# Substitutions in a minibinder against a Patulibacter peptidoglycan binding-like domain

The target, from a Patulibacter peptidoglycan binding-like domain-containing protein, had the sequence: MAAVPAAQASRVQQRLVHEGYLSDADVSGRYDPRTGAAVARWQADRGLRADGIVDTATADVLLGIPHHSIPRSSGR

The starting design, a 73-residue minibinder, was: MRELERLSPEQRRWLERELRLLGASPAVRRFVEEAFRLVLEATGSVEGAWRFLRFQIEINKSPEGRAAAAAAA

Predicted starting complex, target first:
Amino acid sequence: MAAVPAAQASRVQQRLVHEGYLSDADVSGRYDPRTGAAVARWQADRGLRADGIVDTATADVLLGIPHHSIPRSSGR
Amino acid sequence: MRELERLSPEQRRWLERELRLLGASPAVRRFVEEAFRLVLEATGSVEGAWRFLRFQIEINKSPEGRAAAAAAA
């Protein structure tokens, strides 16, 4: 995850609002320090490495990305 | 600034070198410092806050990341 696109940042923030870690006013669409702190708190509560970085494991759990729904034969 | 004293001298030297290579403005420097402070306050983990600070530096290495960070500041 070299860069965090605005769409992904917004998705992360909206999930954190749903989970009670951010407010609607904090949904900026940018991976700002408040977003990172909220991710870190969410990670800590779940026993993950609390660094505020959405790695693959964090994305799987926080964003609910279905890896097993429809296999992709050639595309990414 | 007080929270950054939790870093080792080597970590602080690394940070200053990276910010210099980025041409980081004072506003960007304050943004990175706030990133460290907020994660440290949220978790109590110097290691976690340090990782997030480095992540913010990596974001700022791309033109897209620098524009986003500047707009947020």

The site comprised the target's helical stretch from P33 to R41, its loops around Y31 and I53, and its N-terminus. The binder faced it with helices 3 and 4. All structures and binding effects described here were computed, and none was measured. Each mutant was built on, and compared with, the best design so far, termed the baseline.

## 1. Positions 60 and 69

The first mutant combined N to Q at position 60 (helix 4) with A to L at position 69 (helix 5). Neither original residue touched the target consistently. Compared with the starting design, it showed a gain in predicted affinity and became the baseline. Neither new side chain made steady contact, although binder A72 now met target R30. Any benefit was probably indirect.

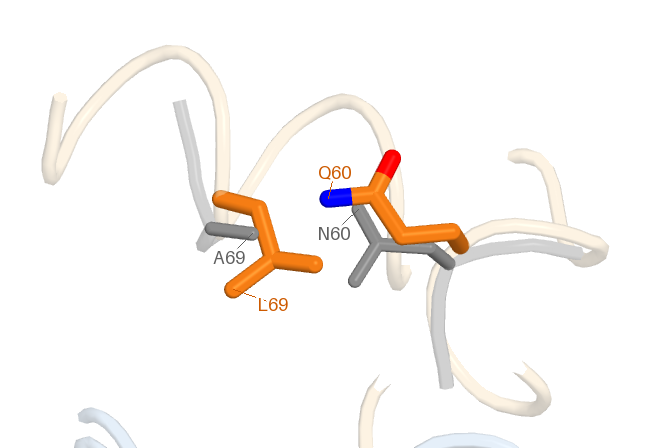
N to Q at position 60 and A to L at position 69, with old side chains gray and new ones orange; target residues, blue elsewhere, are too distant to appear. Here and below, any dashes link polar atoms that lie close in one sampled model; the discussion ignores those that don't recur across predictions.

## 2. Positions 35, 39 and 55

This mutant carried A to N at position 35, V to M at position 39 and F to V at position 55. Binder A35 had rested on target P33, V39 had grazed the target helix, and F55 had packed against target V4, Y31 and I53. Introducing all three gave looser predicted binding, and they were discarded. N35 kept its contact and M39 engaged target P33, G36 and A37, but V55 only brushed A2 and I53. The lost aromatic packing was a plausible, though not isolated, cause.

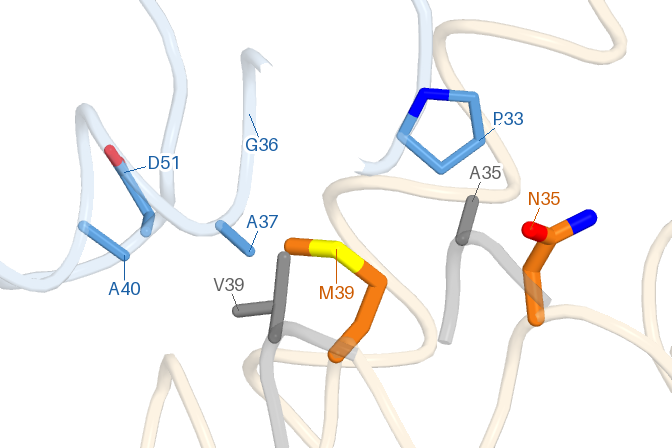
A to N at position 35 and V to M at position 39, beside target P33, G36 and A37.

## 3. Position 31

The substitution was F to E at position 31, where the helix 3 phenylalanine had lain against target D32 and P33. As a result, predicted affinity was gained, and the mutant became the baseline. E31 stayed on P33 and formed a salt bridge with target R30. Either that pairing or removal of the phenyl ring from beside D32 could have helped.

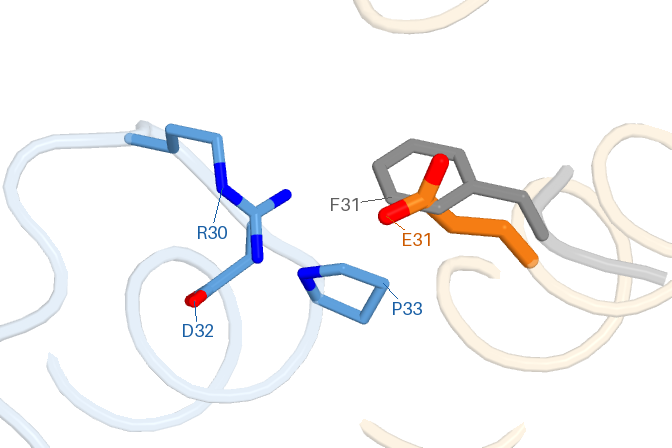
F to E at position 31, beside target R30, D32 and P33.

## 4. Position 56

Binder Q56, in helix 4, had hydrogen-bonded to the backbone of target Y31. With Q to F at position 56, modelled binding improved over the baseline, and the substitution was retained. The ring packed against target D32 and P33. Covering the nonpolar proline surface apparently outweighed the lost hydrogen bond.

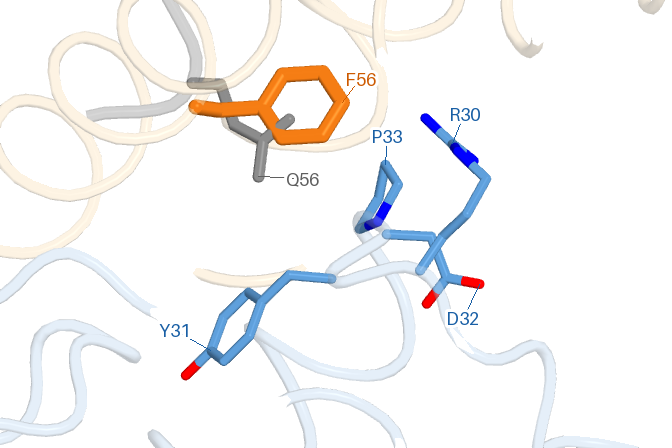
Q to F at position 56, beside target Y31, D32 and P33.

## 5. Position 46

Binder V46, in helix 4, had no persistent target contact. Adding V to L at position 46 was expected to make binding no different, so the baseline stood. Leucine also stayed clear of the target, consistent with a conservative exchange outside the interface.

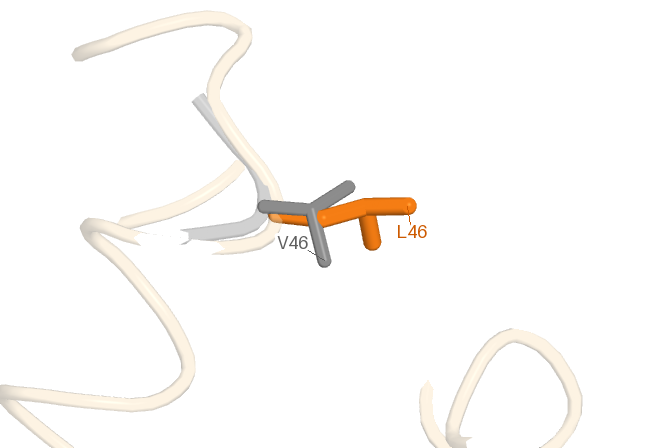
V to L at position 46, with no target residue near enough to draw.

## 6. Position 31

E to L at position 31 replaced the glutamate that had paired with target R30 and touched P33. Against the baseline, this mutant showed essentially no change in predicted affinity and was not adopted. L31 kept the P33 contact, and binder F52 additionally reached target D51. The salt bridge thus seemed dispensable, perhaps because nonpolar packing compensated.

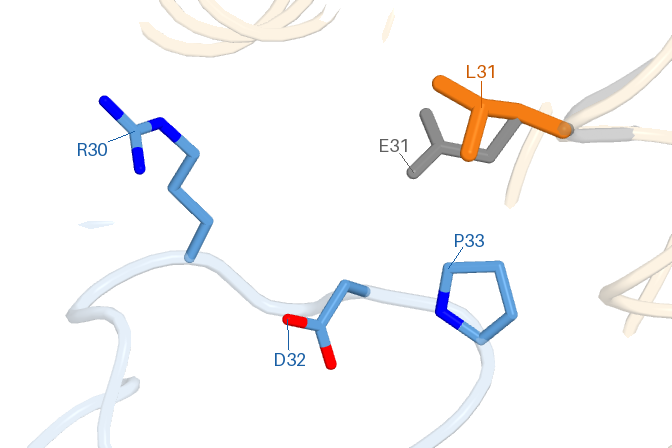
E to L at position 31, beside target R30, D32 and P33.

## 7. Position 34

Binder E34, in helix 3, had leaned on target P33. When E to V at position 34 was introduced, computed binding stayed steady, and glutamate was kept. Valine touched the same proline, suggesting that this contact did not require a charge.

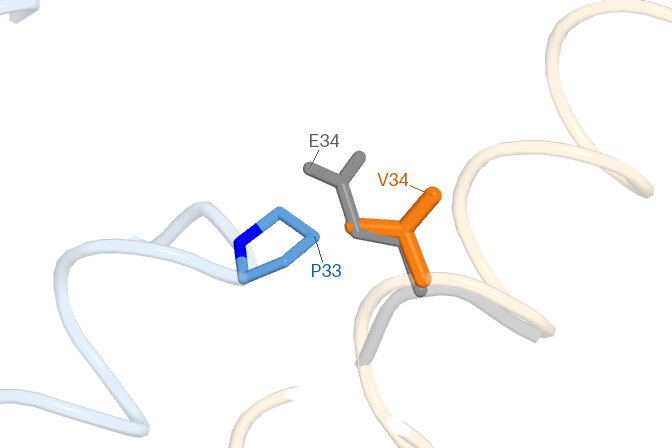
E to V at position 34, beside target P33.

## 8. Position 48

G to S at position 48 added a side chain to helix 4 where glycine had skimmed target A50 and D51. Predicted affinity was neither gained nor lost, and the baseline remained. S48 hydrogen-bonded to the A50 backbone and packed on D51, while binder T43 lost contact with target A40. The new bond may only have repaid the cost of displacing water.

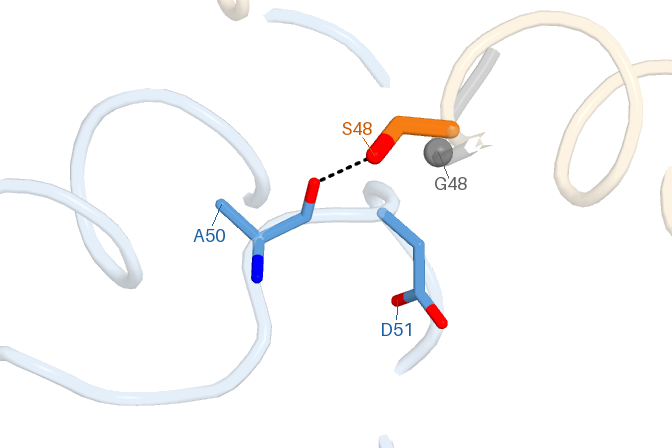
G to S at position 48, beside target A50 and D51.

## 9. Position 38

Binder L38, in helix 3, had packed against target P33 and R34. With L to F at position 38, modelled binding held steady, and leucine was retained. The ring met the same two residues, so its extra bulk apparently found little more to grip.

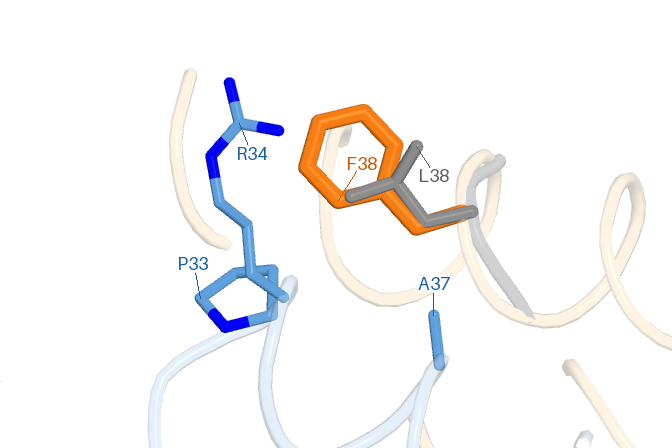
L to F at position 38, beside target P33, R34 and A37.

## 10. Positions 31, 51 and 72

This mutant combined E to Y at position 31, R to Q at position 51 and A to M at position 72. Binder E31 had engaged target R30 and P33, R51 had touched target D51 near the like-charged R49, and A72 had no steady contact in this baseline. Adding the three was predicted to tighten binding, and all were carried forward.

Y31 of the binder rested on target P33, Q51 grazed target D51 and I53, and M72 made no lasting contact. Binder F52 and I59 gained contacts with target D51 and V4, respectively, while T43 lost target A50. Relief of repulsion from R49 was plausible, but no substitution could be credited individually.

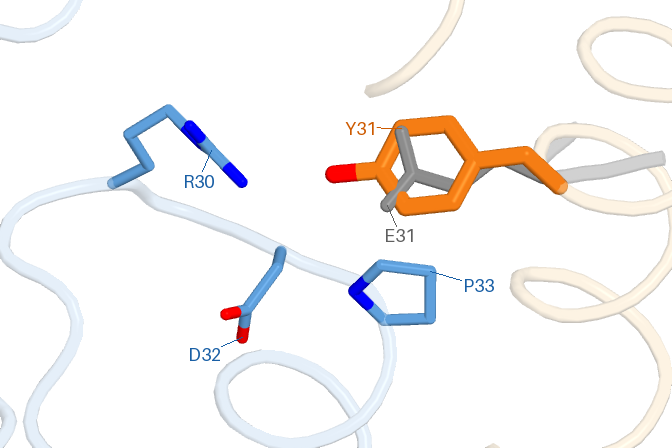
E to Y at position 31, beside target R30, D32 and P33.

## 11. Positions 38, 52 and 62

The substitutions were L to R at position 38, F to Y at position 52 and S to L at position 62. Binder L38 had contacted target P33 and R34; F52, target Y31, G36, D51 and G52; and S62, target A3. Relative to the baseline, the mutant showed a large loss of predicted affinity and was rejected. Its placement was too uncertain to assign contacts. An arginine near target R34, a buried hydroxyl at position 52 or crowding at position 62 could each have been responsible.

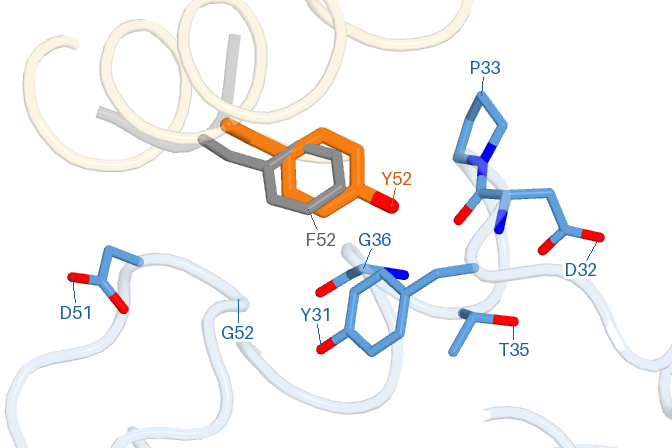
F to Y at position 52, overlaid on the baseline's pose beside target Y31, G36, D51 and G52.

## 12. Positions 42 and 55

A to I at position 42 was paired with F to L at position 55. Binder A42 had sat against target A37 and R41, and F55 against target Y31 and I53. Introducing both gave far looser predicted binding, so neither was kept. No reliable complex emerged. Isoleucine may have crowded the target helix, or leucine may have underfilled the ring's space.

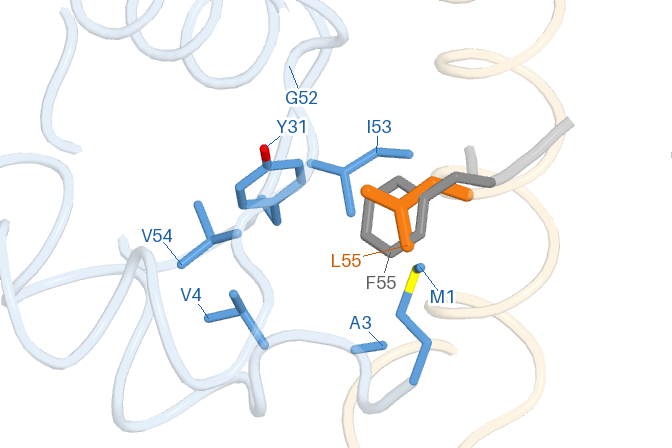
F to L at position 55, beside target V4, Y31 and I53.

## 13. Positions 48 and 68

This mutant carried G to A at position 48 and A to M at position 68. Binder G48 had only brushed target A50 and D51, and A68 target R30. The pair brought neither gain nor loss in predicted affinity and was set aside. A48 packed on D51, M68 on R30 and binder T43 on target A50, but contacts with target V4, A37 and A40 were lost. These shifts may have cancelled out.

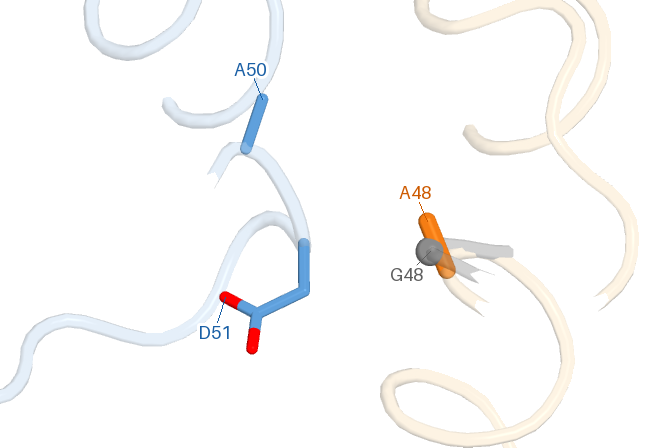
G to A at position 48, beside target A50 and D51.

## 14. Position 52

Binder F52, in helix 4, had nestled among target Y31, G36, D51 and G52. With F to L at position 52, modelled binding deteriorated sharply, and the baseline stood. No dependable pose was obtained. Glycines leave backbone exposed, and a flat ring probably fitted that surface in a way branched leucine could not.

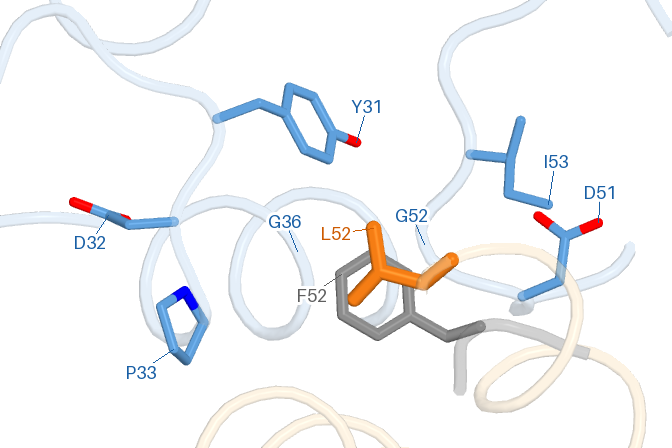
F to L at position 52, beside target Y31, G36, D51 and G52.

## 15. Positions 31 and 55

Y to F at position 31 accompanied F to M at position 55. The binder's Y31 had touched target P33, and its F55 had touched target Y31 and I53. Adding both was expected to make binding much weaker, and they were dropped. The mutant could not be positioned with confidence. Earlier designs had docked with phenylalanine at position 31, making loss of the ring at position 55 the likelier cause.

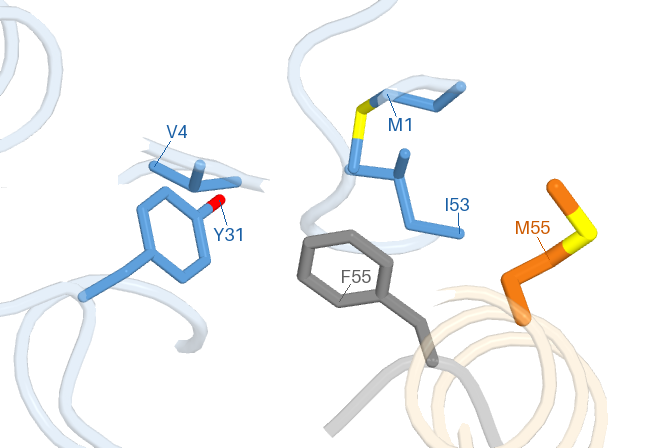
F to M at position 55, beside target V4, Y31 and I53.

## 16. Position 42

A to F at position 42 enlarged the helix 3 residue that had faced target A37 and R41. Compared with the baseline, the mutant showed a steep loss of predicted affinity and was discarded. No trustworthy arrangement was found. The two helices probably approached too closely here to admit a ring.

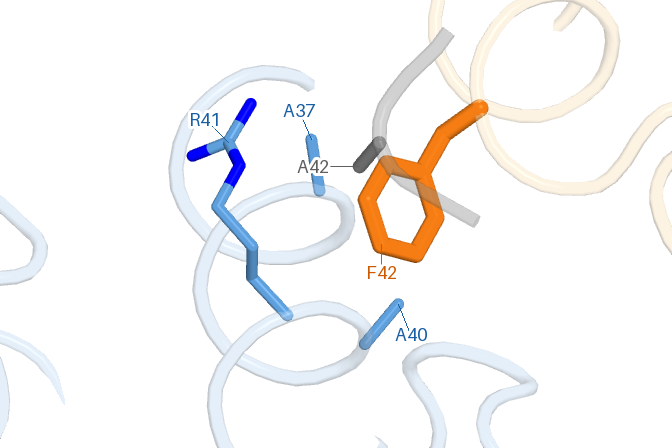
A to F at position 42, beside target A37, A40 and R41.

## 17. Position 34

E to D at position 34 shortened the acidic side chain resting on target P33. On its introduction, computed binding remained steady, and the baseline was unchanged. Aspartate still reached the proline, again suggesting a tolerant position.

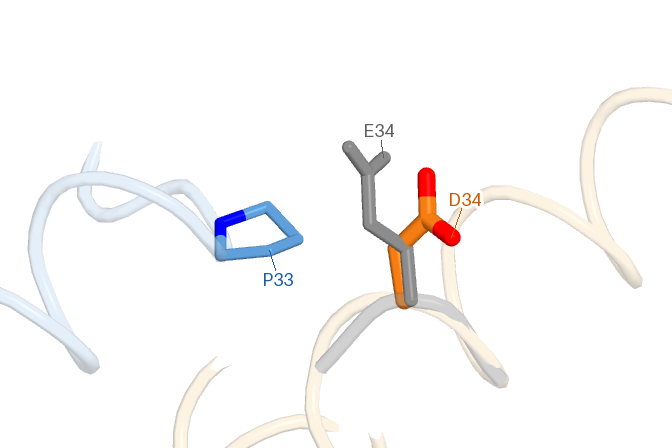
E to D at position 34, beside target P33.

The best design overall was mutant 10, which had a confidently modelled interface and was predicted to bind far better than the starting design. It carried Y31, Q51, F56, Q60, L69 and M72, giving the sequence: MRELERLSPEQRRWLERELRLLGASPAVRRYVEEAFRLVLEATGSVEGAWQFLRFFIEIQKSPEGRAALAAMA

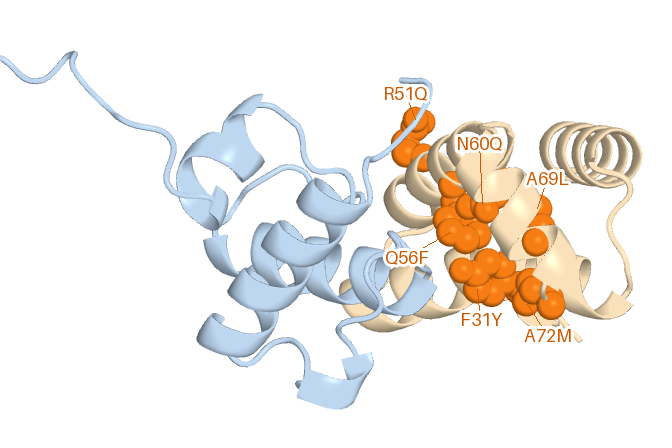
The final complex, with the target pale blue, the binder pale orange and side chains differing from the start as orange spheres.

Taken together, the predictions favored an interface carried by three phenylalanines on binder helix 4. F52 covered target Y31, G36, D51 and G52; F55 lay against target Y31 and I53; and F56 packed on target D32 and P33. Leucine was a poor replacement at position 52, and every mutant lacking F55 fared worse, although each also carried other substitutions.

On binder helix 3, the predictions favored a small residue at position 42, opposite target A37 and R41, and accepted leucine or phenylalanine at position 38. Positions 31 and 34 bordered target P33 and tolerated both acidic and nonpolar side chains, though glutamate outperformed phenylalanine at position 31. A neutral residue at position 51, near target R49, was possibly helpful. The changes to avoid were bulk at position 42 and loss of the helix 4 rings, while extra contacts around position 48 offered no predicted benefit.